Fitting an antibody to a Deinococcus ABM domain

This site posed a problem of mixed chemistry: acidic side chains and exposed backbone needed polar partners, while nearby prolines and aromatic rings offered surfaces to cover. The target was an ABM domain-containing protein from Deinococcus, and the binder an antibody Fv. All structures and effects on binding described here were computed by a model, not measured in a laboratory.

Target sequence: MKYVLYQEFHSQSDVTPDLREMRSTYIQYPECDFGFVLRSVDHPETFILETHWNAHPVEIPPHFACDKYRFWTFEAL

Starting design: VH: QVQLVQSGAEVAKPGTSVKLSCKASGYTFGTPSAQWVKQRPGQGLEWIGTISLVSGRTGYAQKFQGKATLTADKSSKTVYMHLSSLASEDSAVYYCARYIYEDWGVKEYWGQGTSVTVSS VL: DIVMTQSHLSMSTSLGDPVSITCKASQDIGGVLAWYQQKPGQSPRRLIYSASTRSIGVPDRFTGSGAGTDFTFTISSVQAEDLAVYYCQQYYSLPLTFGGGTKLEIK

Predicted starting complex, target first:
């Protein structure tokens, strides 16, 4: 019913502008409720794009240069 | 109609350079990046690099650092690849690929390819 | 660099039969893998991403599975228009890398 997509990016450069663009695209889908661009306080090379969904998420792969990329889809309980 | 149109075929002498272009049109949401891929005749696909149209940030495979330079013009929705110091191994078809955001998700579009022939 | 290995350079099959193409990554890439189709004389087309998610407009007969290092691409019932070379690609880390390709021949 409710889902959370966590996309994790590792980059030595600030990828926030690219992540804001991805979030802006996601929130245009009616299935996506909202999202956050996060940067780890303890590991500042680590960024999260966290999006919340009322249906199974559509993962948009990164189109920008970053060192590493992973994702997880969670069902909200 | 989403279209990616690449510039026309190039014939160049060794040691010179060429600049290829890839223009996107017909989309409504956005195209945040472009990737470039090389394919020599009868060979597989080689990733060259990527450029963000949002930030201008680039990333290259090590093999193409110093060989390829990616730039973008956000207002014309065009990305460019400059190939320098051309040699016979640079003769290939070069593809541009771009994500296009759409109502039902994201779709990856490819240009028609640009043939580069380096005459020896 | 992450090396993507497709052990079969070519495979031959009959119309209507299933076929599976494999791809092995030189390190754990989770599910951050795509499959591409390139028909003769055409640009590549991404069929699968996230290891198992079909791109928009891709028929249900194309499926992907696997995680970690071992990935499989399956066509459940091969059609004449499926004559192509199929490439896997990891997008887990830079540089992005393709497998060597597997040519599907239809008899």
């Amino acid at each position: 019913m409710k889902y959370v997509l966590y996309q994790e990016f590792h980059s030595q450069s600030d990828v926030t502008p690219d992540l804001r663009e991805m979030r802006s695209t996601y929130i245009q889908y009616p299935e996506c409720d909202f999202g956050f661009v996060l940067r780890s306080v303890d590991h500042p090379e680590t960024f999260i794009l966290e999006t919340h969904w009322n249906a199974h998420p559509v993962e948009i792969p990164p189109h920008f240069a970053c060192d590493k990329y992973r994702f997880w889809t969670f069902e909200a309980l | 109609q989403v279209q990616l149109v690449q510039s026309g075929a190039e014939v160049a002498k060794p040691g010179t350079s060429v600049k290829l272009s890839c223009k996107a049109s017909g989309y409504t949401f956005g195209t945040p990046s472009a990737q470039w891929v090389k394919q020599r005749p009868g060979q597989g696909l080689e990733w060259i690099g990527t450029i963000s149209l949002v930030s201008g940030r680039t990333g290259y495979a090590q093999k193409f650092q110093g060989k390829a330079t990616l730039t973008a013009d956000k207002s014309s929705k065009t990305v460019y690849m400059h190939l320098s110091s051309l040699a016979s191994e640079d003769s290939a078809v070069y593809y541009c690929a771009r994500y296009i955001y759409e109502d039902w998700g994201v779709k990856e579009y490819w240009g028609q390819g640009t043939s580069v022939t380096v005459s020896s | 660099d992450i090396v993507m290995t497709q052990s079969h350079l070519s495979m031959s099959t009959s119309l209507g039969d299933p076929v599976s193409i494999t791809c092995k990554a030189s390190q754990d890439i989770g599910g951050v893998l795509a499959w591409y189709q390139q028909k003769p004389g055409q640009s590549p087309r991404r069929l699968i991403y996230s290891a198992s998610t079909r791109s928009i407009g891709v028929p249900d007969r194309f499926t992907g599975s696997g995680a970690g290092t071992d990935f499989t691409f399956t066509i459940s019932s091969v059609q004449a228009e499926d004559l192509a070379v199929y490439y896997c690609q990891q997008y887990y880390s830079l540089p992005l890398t393709f497998g060597g390709g597997t040519k599907l021949e239809i008899k």

Numbering runs sequentially along each chain. Binder residues are marked VH or VL; unmarked residues belong to the target.

Trial 1 combined VH F29G with VL V32F and was flagged for a possible large loss of affinity. VH Phe29 had only grazed Gln28, whereas VL Val32 had rested against the strand residues Tyr69 and Phe71. The model could not place the variant reliably. Crowding by the new ring was plausible, but so was loosening of CDR-H1 by glycine.

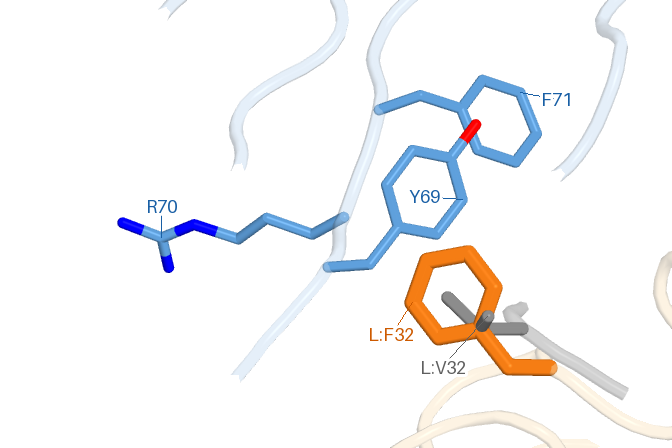
VL V32F beside Tyr69, Arg70 and Phe71, with the old side chain gray, the new one orange and target residues blue. The close-ups each come from a single predicted structure, whose polar contacts are dashed; the description keeps to bonds found in a majority of the models.

In trial 2, the VL G31K variant was predicted to outperform the starting design. This CDR-L1 position only brushed Phe71, both before and after, so the contacts did not explain the gain. Lysine was carried forward.

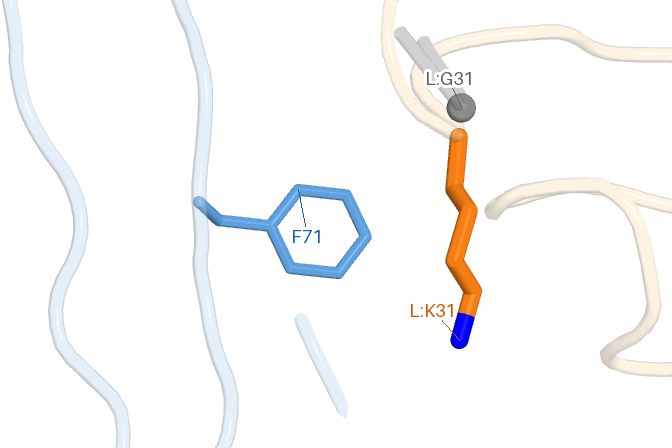
VL G31K beside the target's Phe71.

Trial 3 introduced VH F29E, VH S33R and VL S50I, which in the model hurt binding badly. VH Ser33 had lain against His63, while VL Ser50 had touched Phe71 and hydrogen-bonded to Glu59, a bond isoleucine's side chain cannot make. No dependable complex emerged, and no single mutation could be blamed.

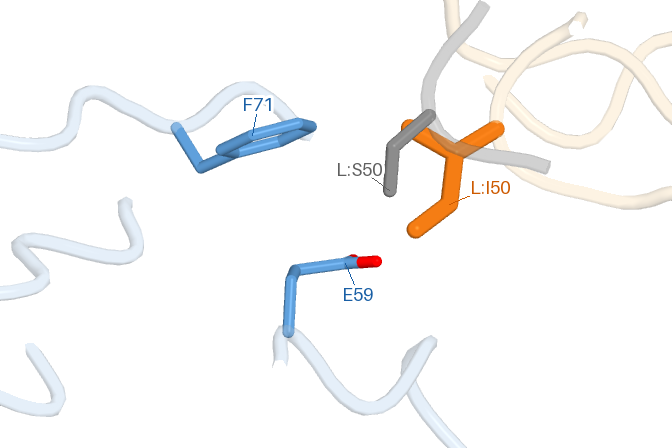
VL S50I with the target's Glu59 and Phe71.

With VH G59L, in trial 4, predicted binding appeared diminished. Leucine settled against Ala65, which glycine had scarcely reached. The added contact did not explain the loss; perhaps CDR-H2 needed glycine's backbone freedom.

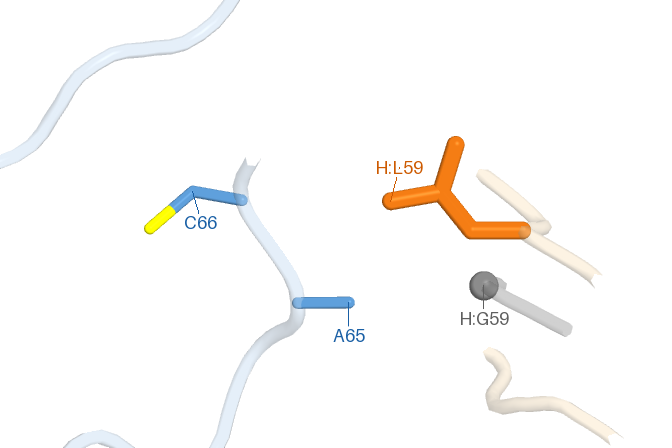
VH G59L near the target's Ala65 and Cys66.

In trial 5, VH S33R with VL L94N was predicted to reduce affinity sharply compared with the best design so far. VH Arg33 still lay against His63. VL Asn94 kept the backbone hydrogen bond to Asp67 but gave up leucine's contact with Ala65 and Cys66. Either that loss or the bulk of arginine could have been responsible.

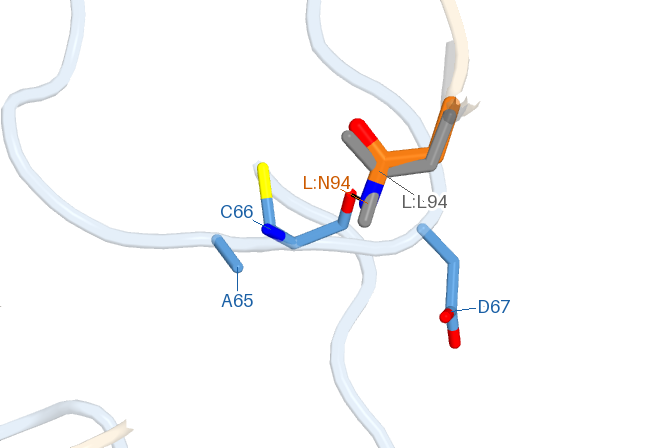
VL L94N alongside the target's Ala65, Cys66 and Asp67.

From what the model said, VL V32W in trial 6 likely diminished binding greatly. Valine had fitted against Tyr69, Arg70 and Phe71; with tryptophan, the binding orientation became uncertain. This lone mutation suggested that the strand left too little room for a large ring.

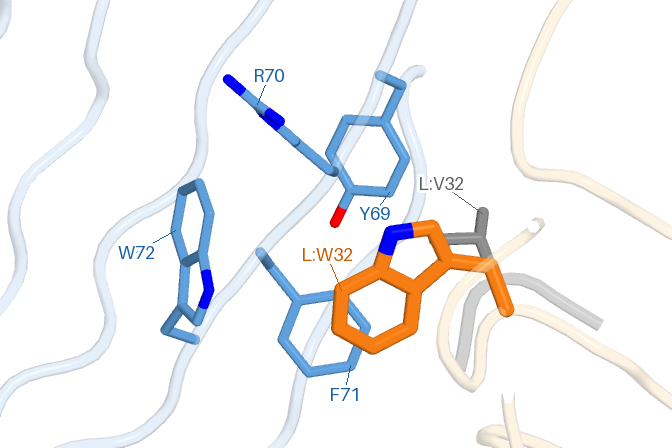
VL V32W facing the target's Tyr69, Arg70, Phe71 and Trp72.

Trial 7, VL S50Y, raised a flag for a possible steep drop in affinity. Serine's hydrogen bond to Glu59 and contact with Phe71 gave way to an unreliable model of the complex. Tyrosine also has a hydroxyl, but probably held it too far out, on a ring too bulky for the space.

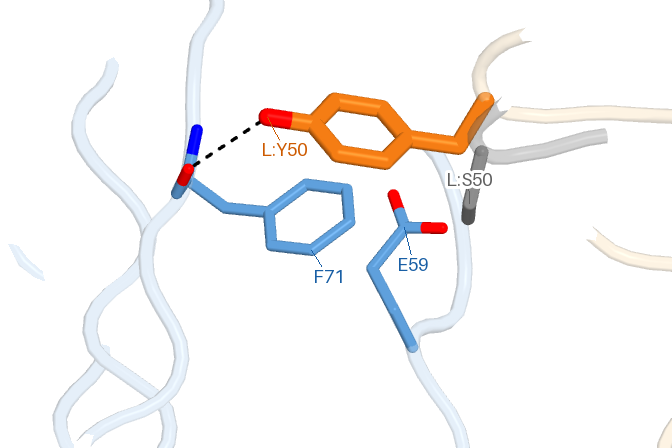
VL S50Y with the target's Glu59 and Phe71.

The VH S52F variant of trial 8 fell far below the best design so far in predicted binding. Serine had hydrogen-bonded to Asp18 on the target's helix and touched Phe64. No convincing arrangement was found for the variant, presumably because phenylalanine put a large nonpolar ring where a carboxylate needed a donor.

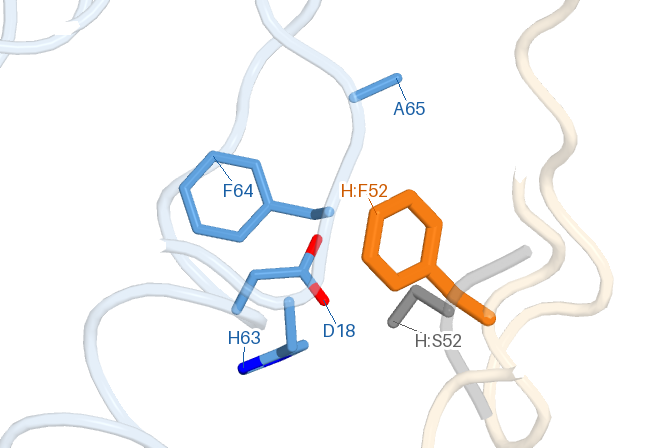
VH S52F, laid onto the earlier design's pose, with the target's Asp18, His63, Phe64 and Ala65.

Trial 9 paired VH S33T with VH T50I and severely hurt modelled binding. VH Thr33 stayed against His63 and added a hydrogen bond to its backbone, while VH position 50 switched from Ala65 to His63. Elsewhere, VH Arg57 lost contact with Val15, VH Trp104 with Tyr29, and VL Tyr49 with Pro61. Extra bulk around His63 may have shifted the whole interface.

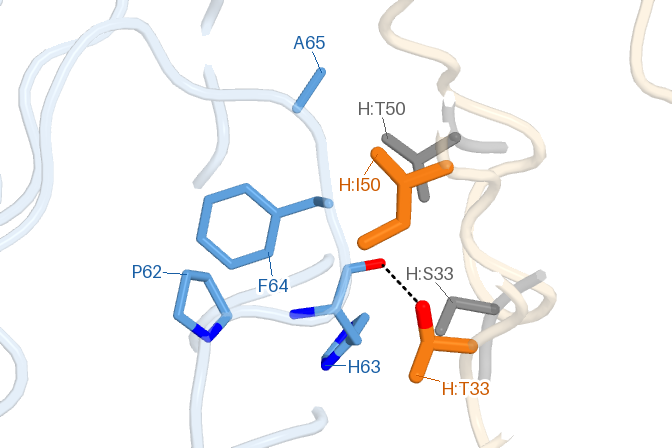
VH T50I and VH S33T around the target's Pro62, His63, Phe64 and Ala65.

In the presence of VH P32L and VH V54I, in trial 10, computed binding appeared enhanced. VH Leu32 retained proline's contact with His63 and also reached Glu21. VH Ile54 stayed against Asp18 and Glu21 and traded His63 for Pro17. Better coverage of the helix may have outweighed the contacts lost between VH Thr50 and Ala65 and between VH Trp104 and Tyr29. Both mutations were kept.

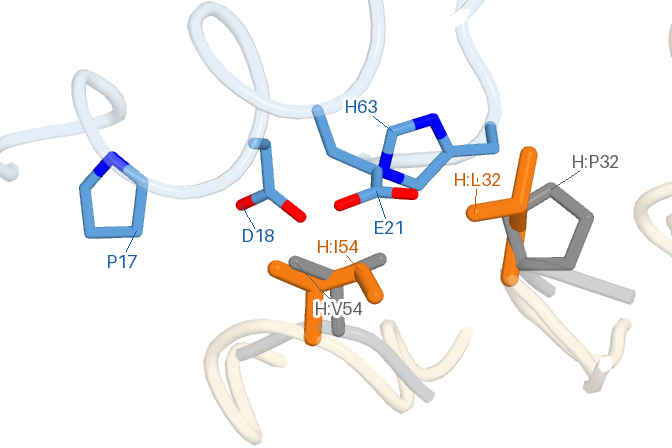
VH V54I and VH P32L with the target's Pro17, Asp18, Glu21 and His63.

Trial 11, the reversion VH I54V, was predicted to preserve affinity. Valine covered Pro17, Asp18 and Glu21 just as isoleucine had. The extra carbon thus seemed dispensable, pointing to VH Leu32 as the likelier source of the preceding gain. The best design so far retained isoleucine.

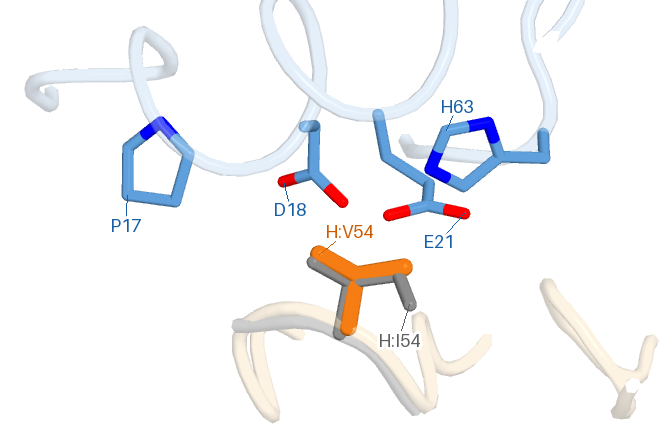
VH I54V with the target's Pro17, Asp18, Glu21 and His63.

Trial 12 brought together VH R57Q, VH Y101D and VL V32L, which the model indicated likely weakened binding greatly. VH Arg57 had hydrogen-bonded to Ser13 and the Ala65 backbone, VH Tyr101 had leaned on Thr25, and VL Val32 had met the strand. The variant had no trustworthy placement. Aspartate near an acidic helix was one suspect, but was never tested alone.

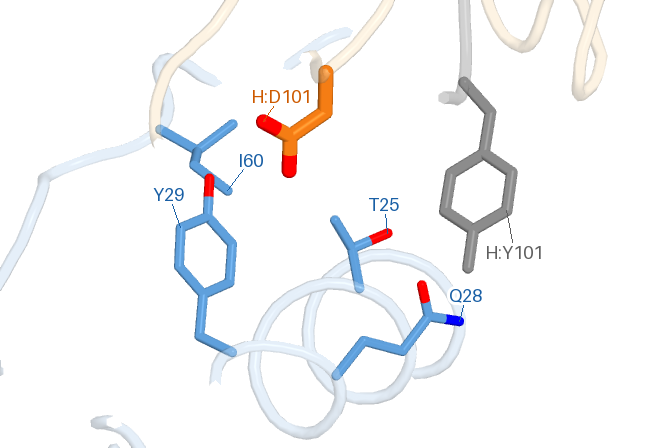
VH Y101D, laid onto the earlier design's pose, near the target's Thr25, Gln28, Tyr29 and Ile60.

Trial 13, VH I54R, was flagged for a possible major affinity loss. Arginine kept the Pro17 contact and formed a salt bridge with Glu21, but no longer lay against Asp18. VH Ser55 lost its hydrogen bond to Asp18, and VH Arg57 exchanged its bond to Ser13 for a salt bridge with Asp18. The charge pairs apparently did not repay the disruption of CDR-H2's existing fit.

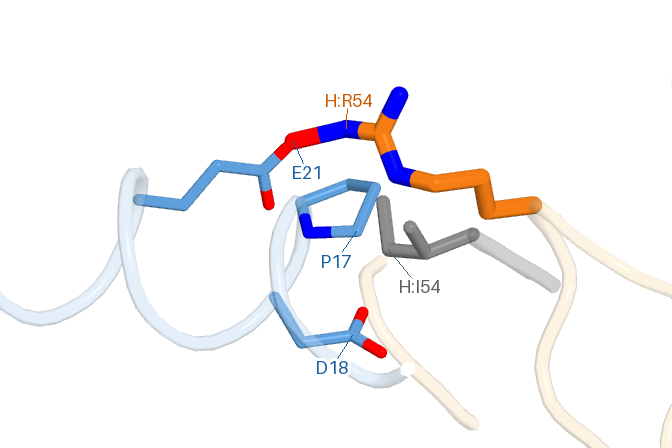
VH I54R at the target's Pro17, Asp18 and Glu21, with the old binder laid onto the new pose.

In trial 14, the variant carrying VL S50H and VL L94F was predicted to underperform the best design so far by a wide margin. VL Ser50 had bonded to Glu59, and VL Leu94 had covered Ala65 and Cys66 while its backbone bonded to Asp67. The model settled on no reliable complex. Either ring might have caused crowding.

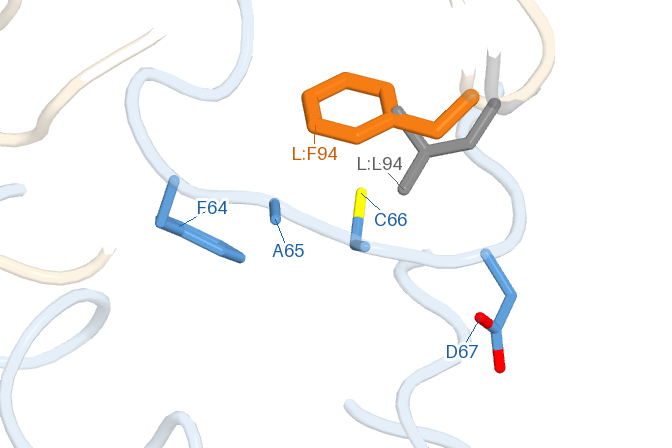
VL L94F beside the target's Phe64, Ala65, Cys66 and Asp67.

Trial 15 combined VH Y101H, VL V32G and VL S93H and was very harmful to predicted binding. The original residues had touched Thr25, the Tyr69 to Phe71 stretch, and Lys68, respectively. The variant's position was too uncertain to assign new contacts. Glycine probably left a gap against the strand, though either histidine could have contributed.

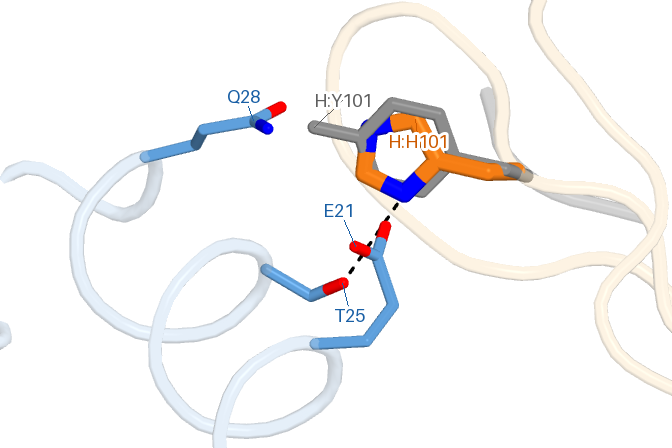
VH Y101H near the target's Glu21, Thr25 and Gln28.

With VH I54V, VH W104F and VL L94S, in trial 16, binding appeared enhanced in the model. VH Val54 stayed on Asp18 and Glu21 but left Pro17. VH Phe104 only skimmed Gln28 and Tyr29, much as tryptophan had skimmed Tyr29. VL Ser94 relinquished Ala65 and Cys66, kept its backbone bond to Asp67 and nestled against that residue, while VL Ser93 gained a hydrogen bond to the Asp67 backbone. The smaller side chain may have let CDR-L3 approach the strand more closely. Since VH I54V alone had been neutral, the gain probably involved one or both of the other mutations. All three were kept.

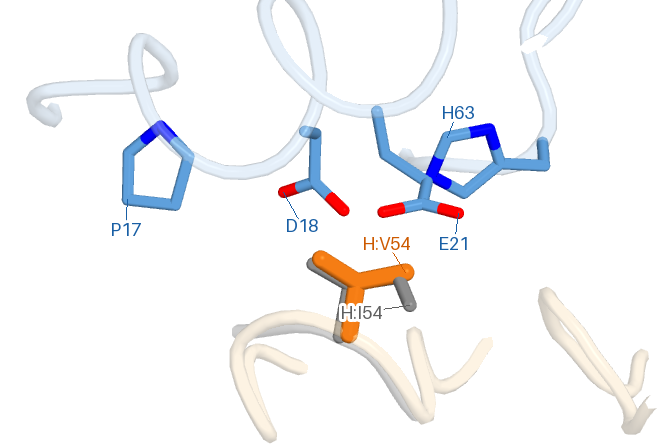
VH I54V against the target's Pro17, Asp18, Glu21 and His63.

This variant was the overall best, with a confidently modelled interface and predicted binding far better than at the start. Its net mutations were VH P32L, VH W104F, VL G31K and VL L94S.

Final design: VH: QVQLVQSGAEVAKPGTSVKLSCKASGYTFGTLSAQWVKQRPGQGLEWIGTISLVSGRTGYAQKFQGKATLTADKSSKTVYMHLSSLASEDSAVYYCARYIYEDFGVKEYWGQGTSVTVSS VL: DIVMTQSHLSMSTSLGDPVSITCKASQDIGKVLAWYQQKPGQSPRRLIYSASTRSIGVPDRFTGSGAGTDFTFTISSVQAEDLAVYYCQQYYSSPLTFGGGTKLEIK

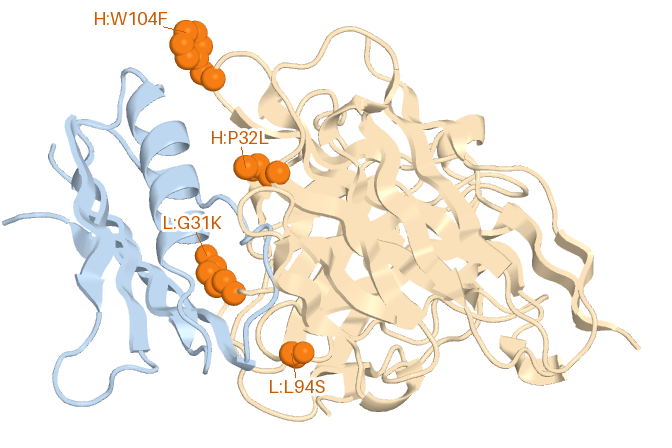
The whole final complex, with the target pale blue, the binder pale orange and side chains that differ from the start as orange spheres.

Along the helix, the predictions favored small hydroxyl donors at VH 52 and 55 for Asp18, valine or isoleucine at VH 54, and leucine at VH 32 spanning Glu21 and His63. The final model also used VH Tyr101 against Glu21 and Thr25, and VH Arg57 bonded to Ser13. On the central loop, VH Ser33 bonded to the His63 backbone, VL Ser50 and VL Tyr91 bonded to Glu59, and VH Tyr99, VL Tyr49 and VL Tyr91 covered Pro61.

Along the strand, the predictions favored compact valine at VL 32, lysine at VL 31 beside Phe71, and hydrogen bonds from VL Tyr92, VL Ser93 and VL Ser94 to the backbone of Tyr69 and Asp67. They argued against large rings at VL 32, VL 50 and VH 52, arginine at VH 54 and leucine at VH 59. An added contact or salt bridge was, by itself, a poor guide to predicted affinity.